# Side-chain swaps in a minibinder against Abasic site processing protein

The target was Abasic site processing protein: MEEVDFAPGDDLRPQSMQPIIYTNEAGERQIKMMRWGFKFPDRLLFNARSEGIAQANFWKDAFLTGRGIAPGDAIFEWKKMPEGQKKPKYEITIPGQEPFGMAAVWKLWKNPKTGEREHTFAILTGDPNELVASIHDRMTTFVQPPDYEEYLAGSERLPTHLLRIMPAEEMKVTLVENTPITNTQVGLFDSQ

The starting binder was: MTFEEYMEKIELMLIGLSPEELKKIRKMLKKLYEKDPELFKRKYFIFKVFAVEYLGMDEKLFN

Modelled complex:
């Protein structure tokens, strides 16, 4: 399974608990702390590709009835570099949309340490716009505020039309550090 | 505001949590508050905006 490199906030760690907006069983919109990433014996799935989601057995039902929104005000990404070169860190923002809503899907998943099923989520991704493409080959998708109610409701049809690849002219990329992150900081998007 | 004051407001947004879930979340948020209070405040602001503008909660609850 392909994993995408964007995630909410600066405190991104594999298996961290993150606040996700979702619709509860009573039909009320709420915020719940959910675990980021689906742990398998040999990999972690932190992101779900929006392309072909109808054919992705693991994600299809979650996209129908387990939609969530991950709020944020910045996305941080490390540009992939040739071996031996440090990876520069970039901040990605949407001016005028603070906060923004990243499209997510969740489902109950077994925590391998406790054996309990818990709300677990992934970020929906797509092909990057031309601005983000200079940093990474994948990009998170967003839900726009007028669409939040529809996105958070369950449906019998896959609402891929609600997933937005933000246009490059609406985003801003800023170099955050001149001292790139070392290889000891393994991003959630790496295959470890 | 103090962490306790922040936490009272955060709990308004986290309806329906079990006591055990709330205990875990409180512990995690306390660590964040102590380690990086500016990041904590940014996250609080994000959720306040969502609670008021998109969940329909009264802004006065969070002042």
């Amino acid at each position: 399974m392909e994993e995408v490199d964007f995630a909410p906030g600066d405190d991104l760690r594999p298996q961290s608990m993150q606040p996700i907006i979702y619709t509860n069983e009573a039909g009320e919109r709420q915020i719940k702390m959910m675990r980021w990433g689906f742990k398998f014996p040999d990999r972690l799935l932190f992101n779900a590709r929006s392309e072909g989601i109808a054919q992705a057995n693991f994600w299809k039902d979650a996209f129908l009835t387990g939609r969530g929104i991950a709020p944020g005000d910045a996305i941080f990404e490390w540009k992939k570099m040739p071996e031996g070169q440090k990876k520069p860190k970039y901040e990605i923002t949407i001016p005028g949309q603070e906060p923004f809503g990243m499209a997510a899907v969740w489902k109950l998943w077994k925590n391998p340490k406790t054996g309990e099923r818990e709300h677990t989520f992934a970020i929906l991704t797509g092909d990057p716009n031309e601005l983000v493409a200079s940093i990474h080959d994948r990009m998170t998708t967003f839900v726009q505020p007028p669409d939040y109610e529809e996105y958070l409701a369950g449906s019998e049809r896959l609402p891929t039309h609600l997933l937005r690849i933000m246009p490059a002219e609406e985003m801003k990329v800023t170099l955050v550090e001149n001292t790139p992150i070392t290889n000891t900081q393994v991003g959630l998007f790496d295959s470890q | 505001m103090t962490f306790e004051e922040y936490m009272e407001k955060i709990e308004l947004m986290l309806i329906g949590l079990s006591p055990e879930e709330l205990k875990k979340i409180r512990k995690m948020l306390k660590k964040l508050y102590e380690k990086d209070p500016e990041l904590f405040k940014r996250k609080y602001f994000i959720f306040k905006v969502f609670a008021v503008e998109y969940l329909g909660m009264d802004e006065k609850l969070f002042n």

Every structure and binding effect described here was predicted by computation, not measured.

## Helix 3 and the surface around target Ile31

The first trial, p.Phe47Leu, replaced a binder ring in helix 3 that rested on target Pro19, Ile31 and Pro71. The swap helped predicted binding and entered the working design. Leucine kept Pro19 and Ile31, while the binder shifted and its Met13 loosened from Ile31. The smaller hydrophobic side chain may have let the helix settle more comfortably.

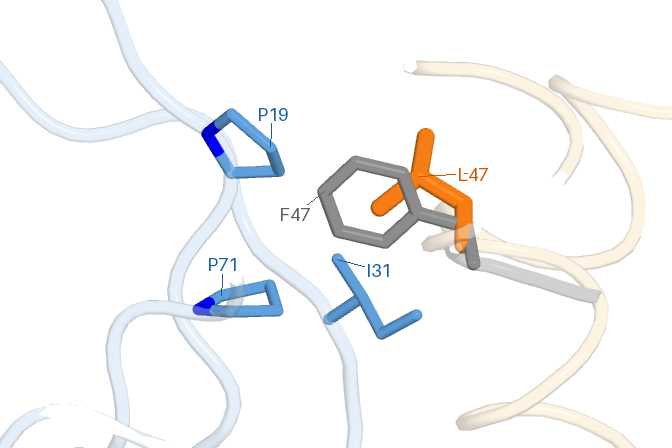
p.Phe47Leu beside target Pro19, Ile31 and Pro71, with the old side chain gray, the new one orange and target residues blue. The close-ups each come from a single predicted structure, whose polar contacts are dashed; only those that persist from model to model count as bonds in the text.

Binder Leu55, which lay against target Arg29, Gln30 and Ile31, was changed by p.Leu55Tyr. This binder was predicted to stick less well than the working design. Tyrosine hydrogen-bonded to the Gln30 backbone but left Ile31, perhaps the more valuable contact.

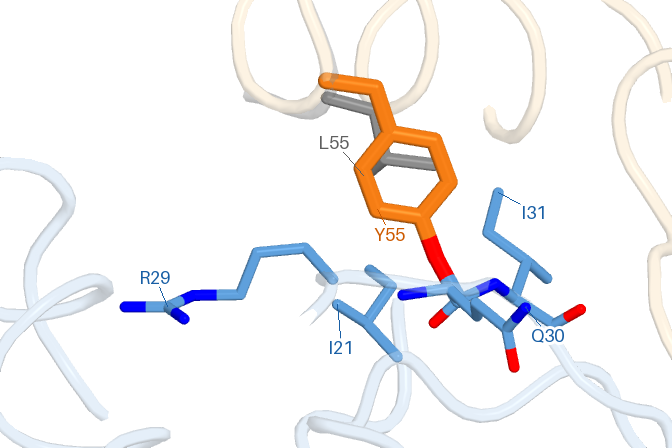
p.Leu55Tyr with target Ile21, Arg29, Gln30 and Ile31.

In helix 1, p.Met13Leu replaced a methionine that only grazed target Ile31. In the model, the variant seemed to bind about as strongly as the working design, which stayed unchanged. Leucine, similarly hydrophobic, made the same faint contact.

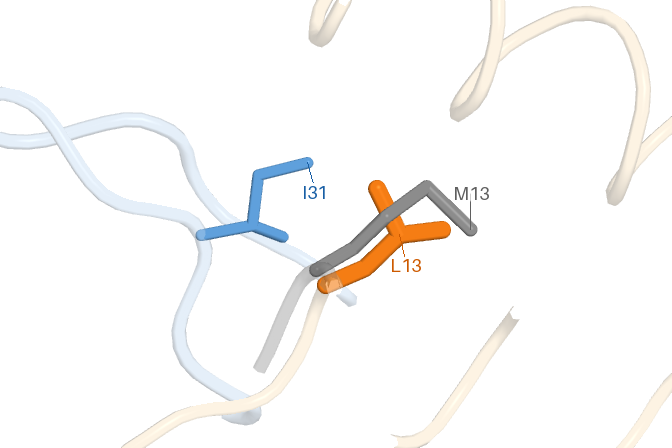
p.Met13Leu near target Ile31.

The swap p.Leu39Asn altered a helix 3 residue with no stable target partner. The binder became neither tighter nor weaker in the prediction, so Leu39 stayed. Asparagine also found no partner, although a shift brought binder Arg42 against target Asp73.

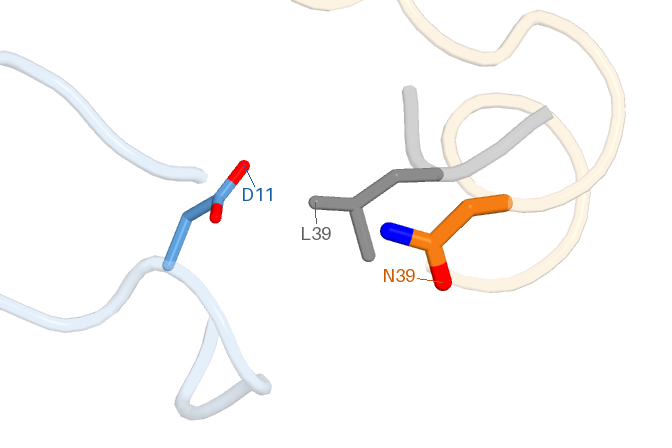
p.Leu39Asn near target Asp11.

In the loop after helix 1, p.Leu17Asn replaced another leucine without a lasting contact. The variant was expected to bind far more strongly and became the working design. Asn17 lay against target Lys32 and hydrogen-bonded to the Met33 backbone. As the binder shifted, its Gly16 backbone bonded to target Ile31 and Lys32, and its Glu21 formed a salt bridge with Lys32. A short polar side chain apparently helped fasten the loop along the target strand.

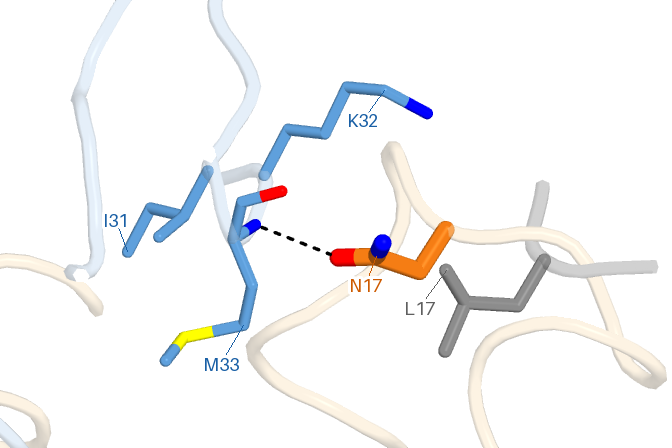
p.Leu17Asn with target Ile31, Lys32 and Met33.

## The target's proline patch and the end of helix 1

Next came p.Arg42Gly/p.Phe50Tyr/p.Ala51Val. Binder Arg42 had paired with target Asp73, Phe50 had sat among target Ile21, Pro71, Pro99 and Tyr148, and Ala51 had brushed target Ile31. According to the model, the combination likely diminished binding greatly. No reliable bound arrangement emerged. A lost salt bridge, a helix loosened by glycine, a buried hydroxyl or crowding could each have contributed.

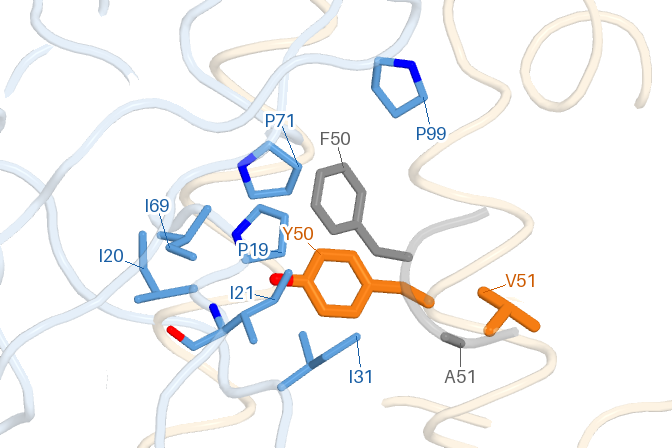
p.Phe50Tyr/p.Ala51Val laid onto the earlier pose, near target Ile21, Ile31, Pro71 and Pro99.

In p.Phe40Ile/p.Val49Met/p.Ala51Ile, binder Phe40 had no regular partner, Val49 rested on target Pro99, and Ala51 skimmed target Ile31. Together the swaps badly hurt computed binding. Met49 kept Pro99, Ile51 pressed on Ile31, and binder Met28 left the target's N-terminus for Met17. These contacts did not clearly explain the loss, though both this trial and the previous one enlarged Ala51.

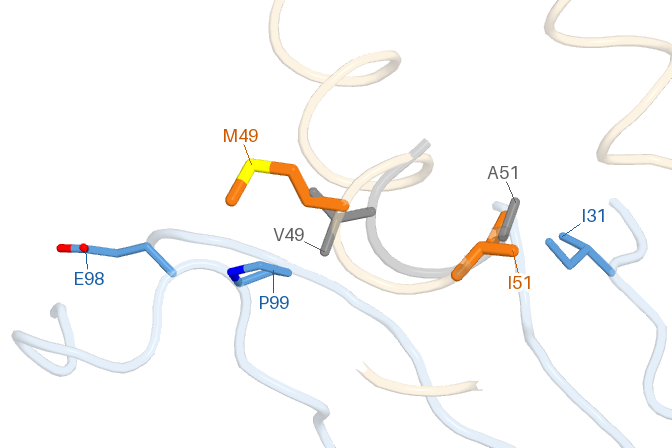
p.Val49Met/p.Ala51Ile with target Ile31, Glu98 and Pro99.

The swap p.Met13Asn revisited the light contact with target Ile31. The binder bearing it was modelled to stick worse than the working design. Asparagine still grazed Ile31, but the binder moved and its Glu21 lost the bridge to target Lys32. Since leucine was tolerated, hydrophobic character here may have supported the binder's placement.

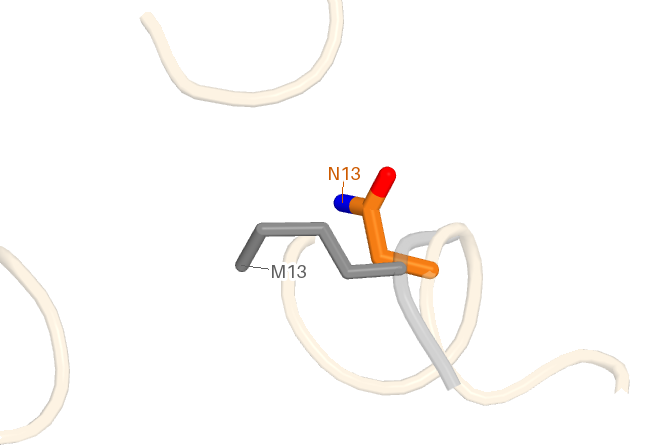
p.Met13Asn, with no target residue close enough to be drawn.

With p.Phe50Trp, a larger ring replaced the one nestled among target Ile21, Pro71, Pro99 and Tyr148. The modelled variant seemed to bind far less strongly. It docked differently, and tryptophan retained only Pro71, suggesting that the site could not hold its bulk.

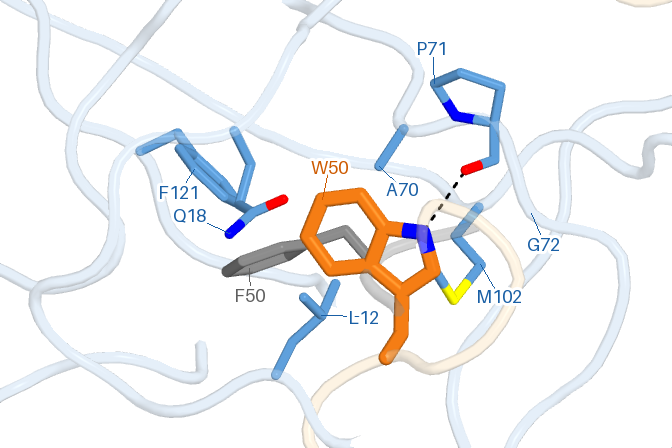
p.Phe50Trp with the old binder laid onto the new pose, near target Gln18, Pro71 and Gly72.

The neighboring swap, p.Val49Glu, put a charge where valine had covered target Pro99. Once it was introduced, the predicted binding became much weaker. The binder took a different pose, with Glu49 just reaching target Lys80 and His136. Burying a carboxylate against proline's nonpolar ring was probably too costly.

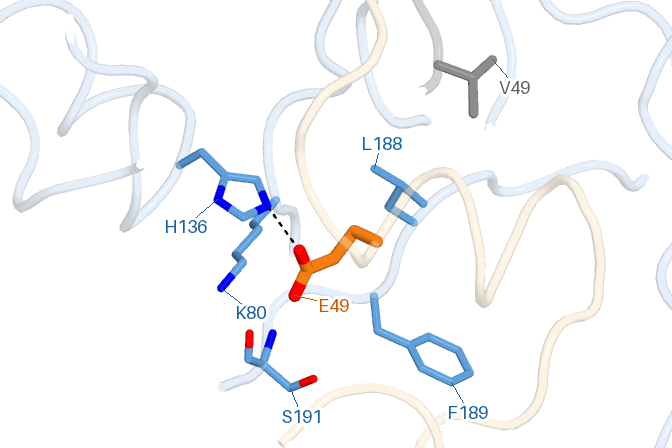
p.Val49Glu with the old binder laid onto the new pose, near target Lys80 and His136.

## Helix 2 and the rim of the interface

In helix 2, p.Leu29Tyr replaced a leucine that touched target Val4 and Phe6. The variant was predicted to bind more strongly and was carried forward. Tyr29 lay on target Met33 instead, while binder Met28 released target Glu2 and Glu3. Aromatic rings pack well against methionine, and the strand may have offered firmer support than the target's N-terminus.

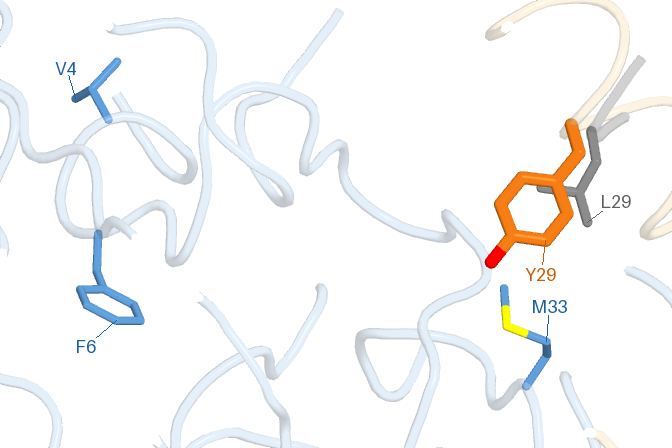
p.Leu29Tyr with target Val4, Phe6 and Met33.

The swap p.Lys24Glu reversed a helix 2 charge that had no consistent target partner. By the model's account, it likely had no effect on binding, and it was not kept. Glu24 was equally unengaged, as would suit a solvent-facing position, though binder Lys35 gained a salt bridge with target Asp5.

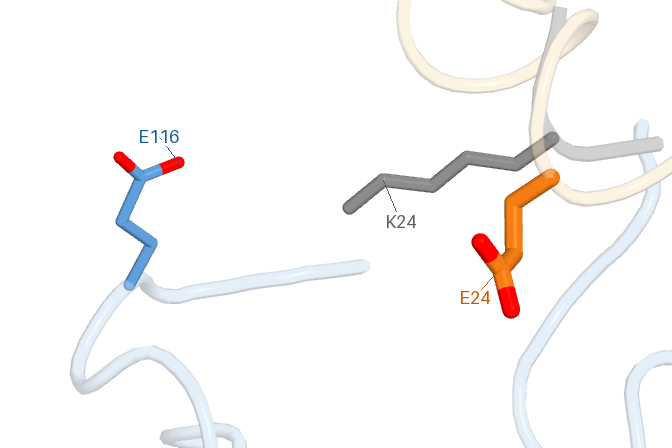
p.Lys24Glu near target Glu116.

Before p.Met28Lys/p.Glu53Tyr/p.Tyr54Leu, binder Met28 grazed target Met17, Glu53 was free, and Tyr54 touched target Pro145 and Tyr148, with a backbone hydrogen bond to target Arg29. The trio severely hurt predicted binding. Lys28 and Tyr53 held no steady partners, while Leu54 met target Ile21 and Tyr148. A charge near the target's methionines may have been unfavorable, but no swap was tested alone.

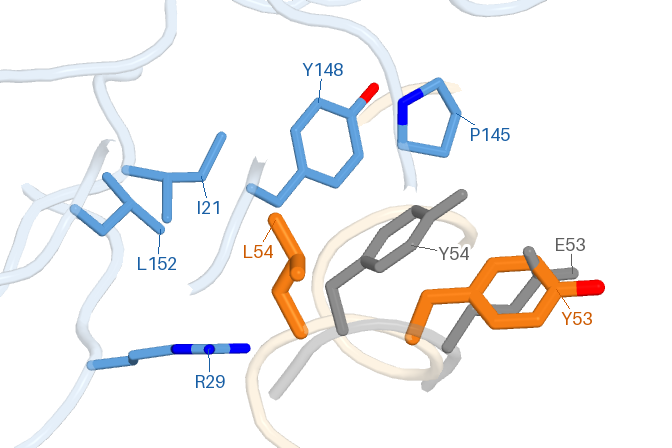
p.Glu53Tyr/p.Tyr54Leu with target Ile21, Arg29, Pro145 and Tyr148.

## The binder's loop and the hydrophobic face

In p.Ile15Thr/p.Asp36Asn/p.Phe50Met, binder loop residue Ile15 had leaned on target Gln30, Asp36 lacked a partner, and Phe50 occupied the site between target Ile21, Pro71, Pro99 and Tyr148. This binder was computed to stick better and became the working design. Thr15 added hydrogen bonds to target Gln30 and the Ile31 backbone, Asn36 stayed free, and Met50 kept all but Tyr148. Binder Lys35 also paired with target Asp5. Closer pairing with the strand was a plausible cause, although the credit could not be divided.

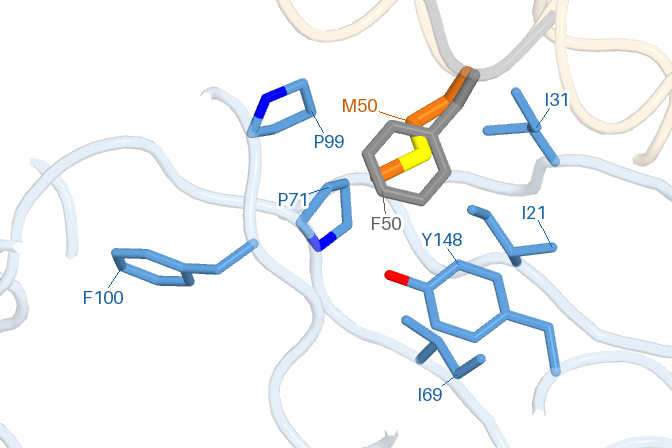
p.Phe50Met among target Ile21, Pro71, Pro99 and Tyr148.

The trial p.Gly16Trp/p.Leu39Met/p.Ile46Ser changed a glycine bonded to target Ile31 and Lys32, a leucine now touching target Asp11, and an isoleucine covering target Pro71, Gly72, Asp73 and Pro99. The variant was expected to bind far less strongly. In a shifted pose, Trp16 met target Gln30, Met39 met target Gly9 and Leu12, and Ser46 kept only Gly72 and Pro99. Binder positions 15 and 16 lost their backbone hydrogen bonds, so both a displaced loop and thinner packing may have mattered.

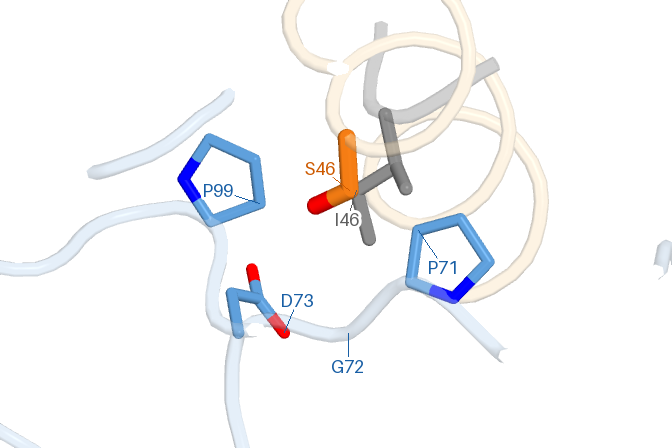
p.Ile46Ser with target Pro71, Gly72, Asp73 and Pro99.

For p.Met50Phe/p.Val52Met/p.Tyr54Leu, binder Met50 had contacted target Ile21, Pro71 and Pro99, Val52 was unengaged, and Tyr54 touched target Tyr148. Predicted binding seemed about as strong as before, and the swaps were set aside. Phe50 added target Phe100 and Tyr148, Met52 stayed free, and Leu54 reached target Ile21, Tyr148 and Arg29. Leucine at 54 thus appeared tolerable, at least in this company.

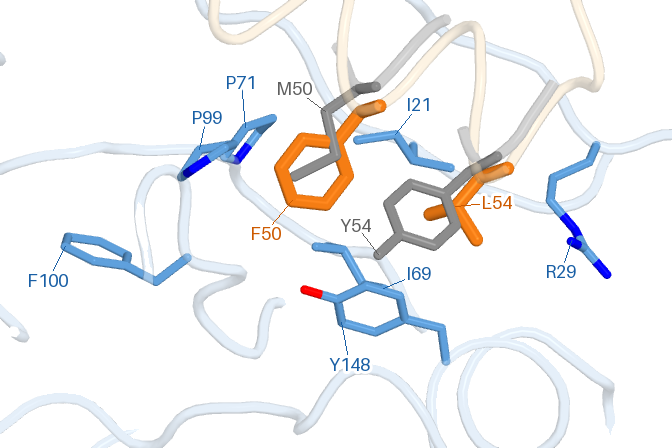
p.Met50Phe/p.Tyr54Leu with target Ile21, Arg29, Pro71, Phe100 and Tyr148.

The swap p.Met13Val placed a branched side chain where methionine skimmed target Ile31. The modelled binder became neither tighter nor weaker, and Met13 remained. Valine sat more firmly on Ile31, but binder Thr15 lost a hydrogen bond to that residue, possibly offsetting the gain.

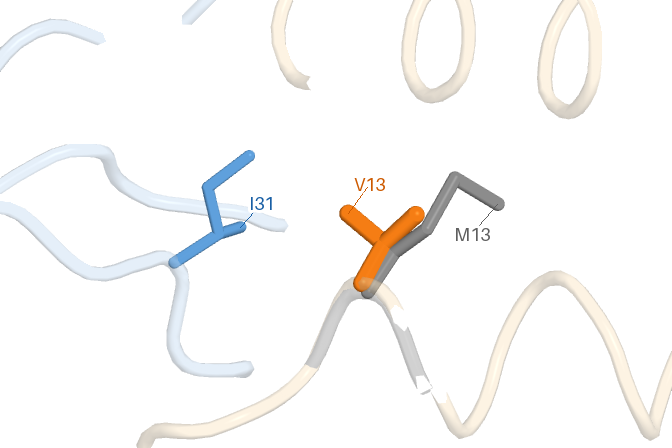
p.Met13Val beside target Ile31.

With p.Leu55Gln, an amide replaced the leucine lying along target Arg29, Gln30 and Ile31. The model suggested no likely effect on binding, so Leu55 stayed. Glutamine left Arg29 but kept Gln30 and Ile31, hydrogen-bonding to the latter's backbone. Retaining Ile31 may have been what distinguished it from tyrosine.

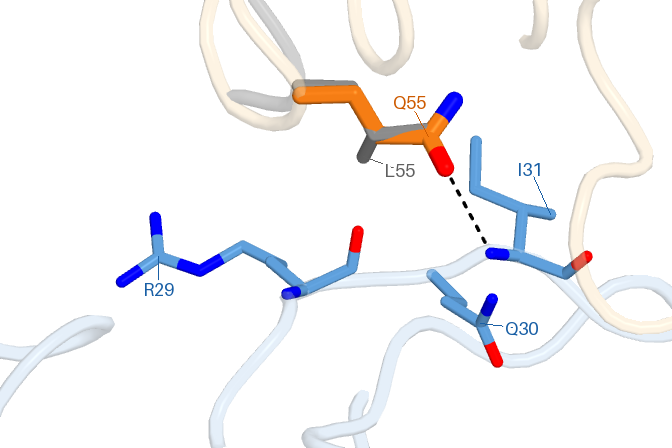
p.Leu55Gln with target Arg29, Gln30 and Ile31.

## The whole interface

The best design carried p.Ile15Thr/p.Leu17Asn/p.Leu29Tyr/p.Asp36Asn/p.Phe47Leu/p.Phe50Met. Its interface was modelled with confidence, and its predicted binding was far better than that of the start.

Its sequence was: MTFEEYMEKIELMLTGNSPEELKKIRKMYKKLYEKNPELFKRKYFILKVMAVEYLGMDEKLFN

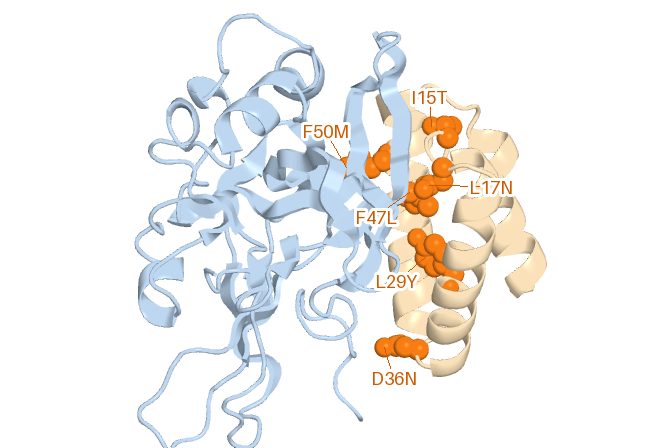
The final complex, with the target pale blue, the binder pale orange and side chains that differ from the start as orange spheres.

The predictions favored a binder loop that hydrogen-bonded along target Gln30 to Met33, with small polar Thr15 and Asn17 flanking Gly16. They also favored moderately sized hydrophobic side chains at binder positions 46, 47, 49 and 50, covering target Pro19, Ile21, Ile31, Pro71 and Pro99. Leucine was preferred to phenylalanine at 47, while methionine or phenylalanine served at 50. Tyrosine suited position 29 against target Met33, and position 55 did best when it reached target Ile31. Around this core, binder Glu21, Lys35, Arg42 and Lys43 paired with target Lys32, Asp5, Asp73 and Asp11, respectively.

The predictions disfavored tryptophan at binder position 50, glutamate at 49, tyrosine at 55 and asparagine at 13. Enlarging Gly16 or Ala51, shrinking Arg42 or Ile46, and putting a charge at 28 also looked risky, although that evidence came only from combined swaps.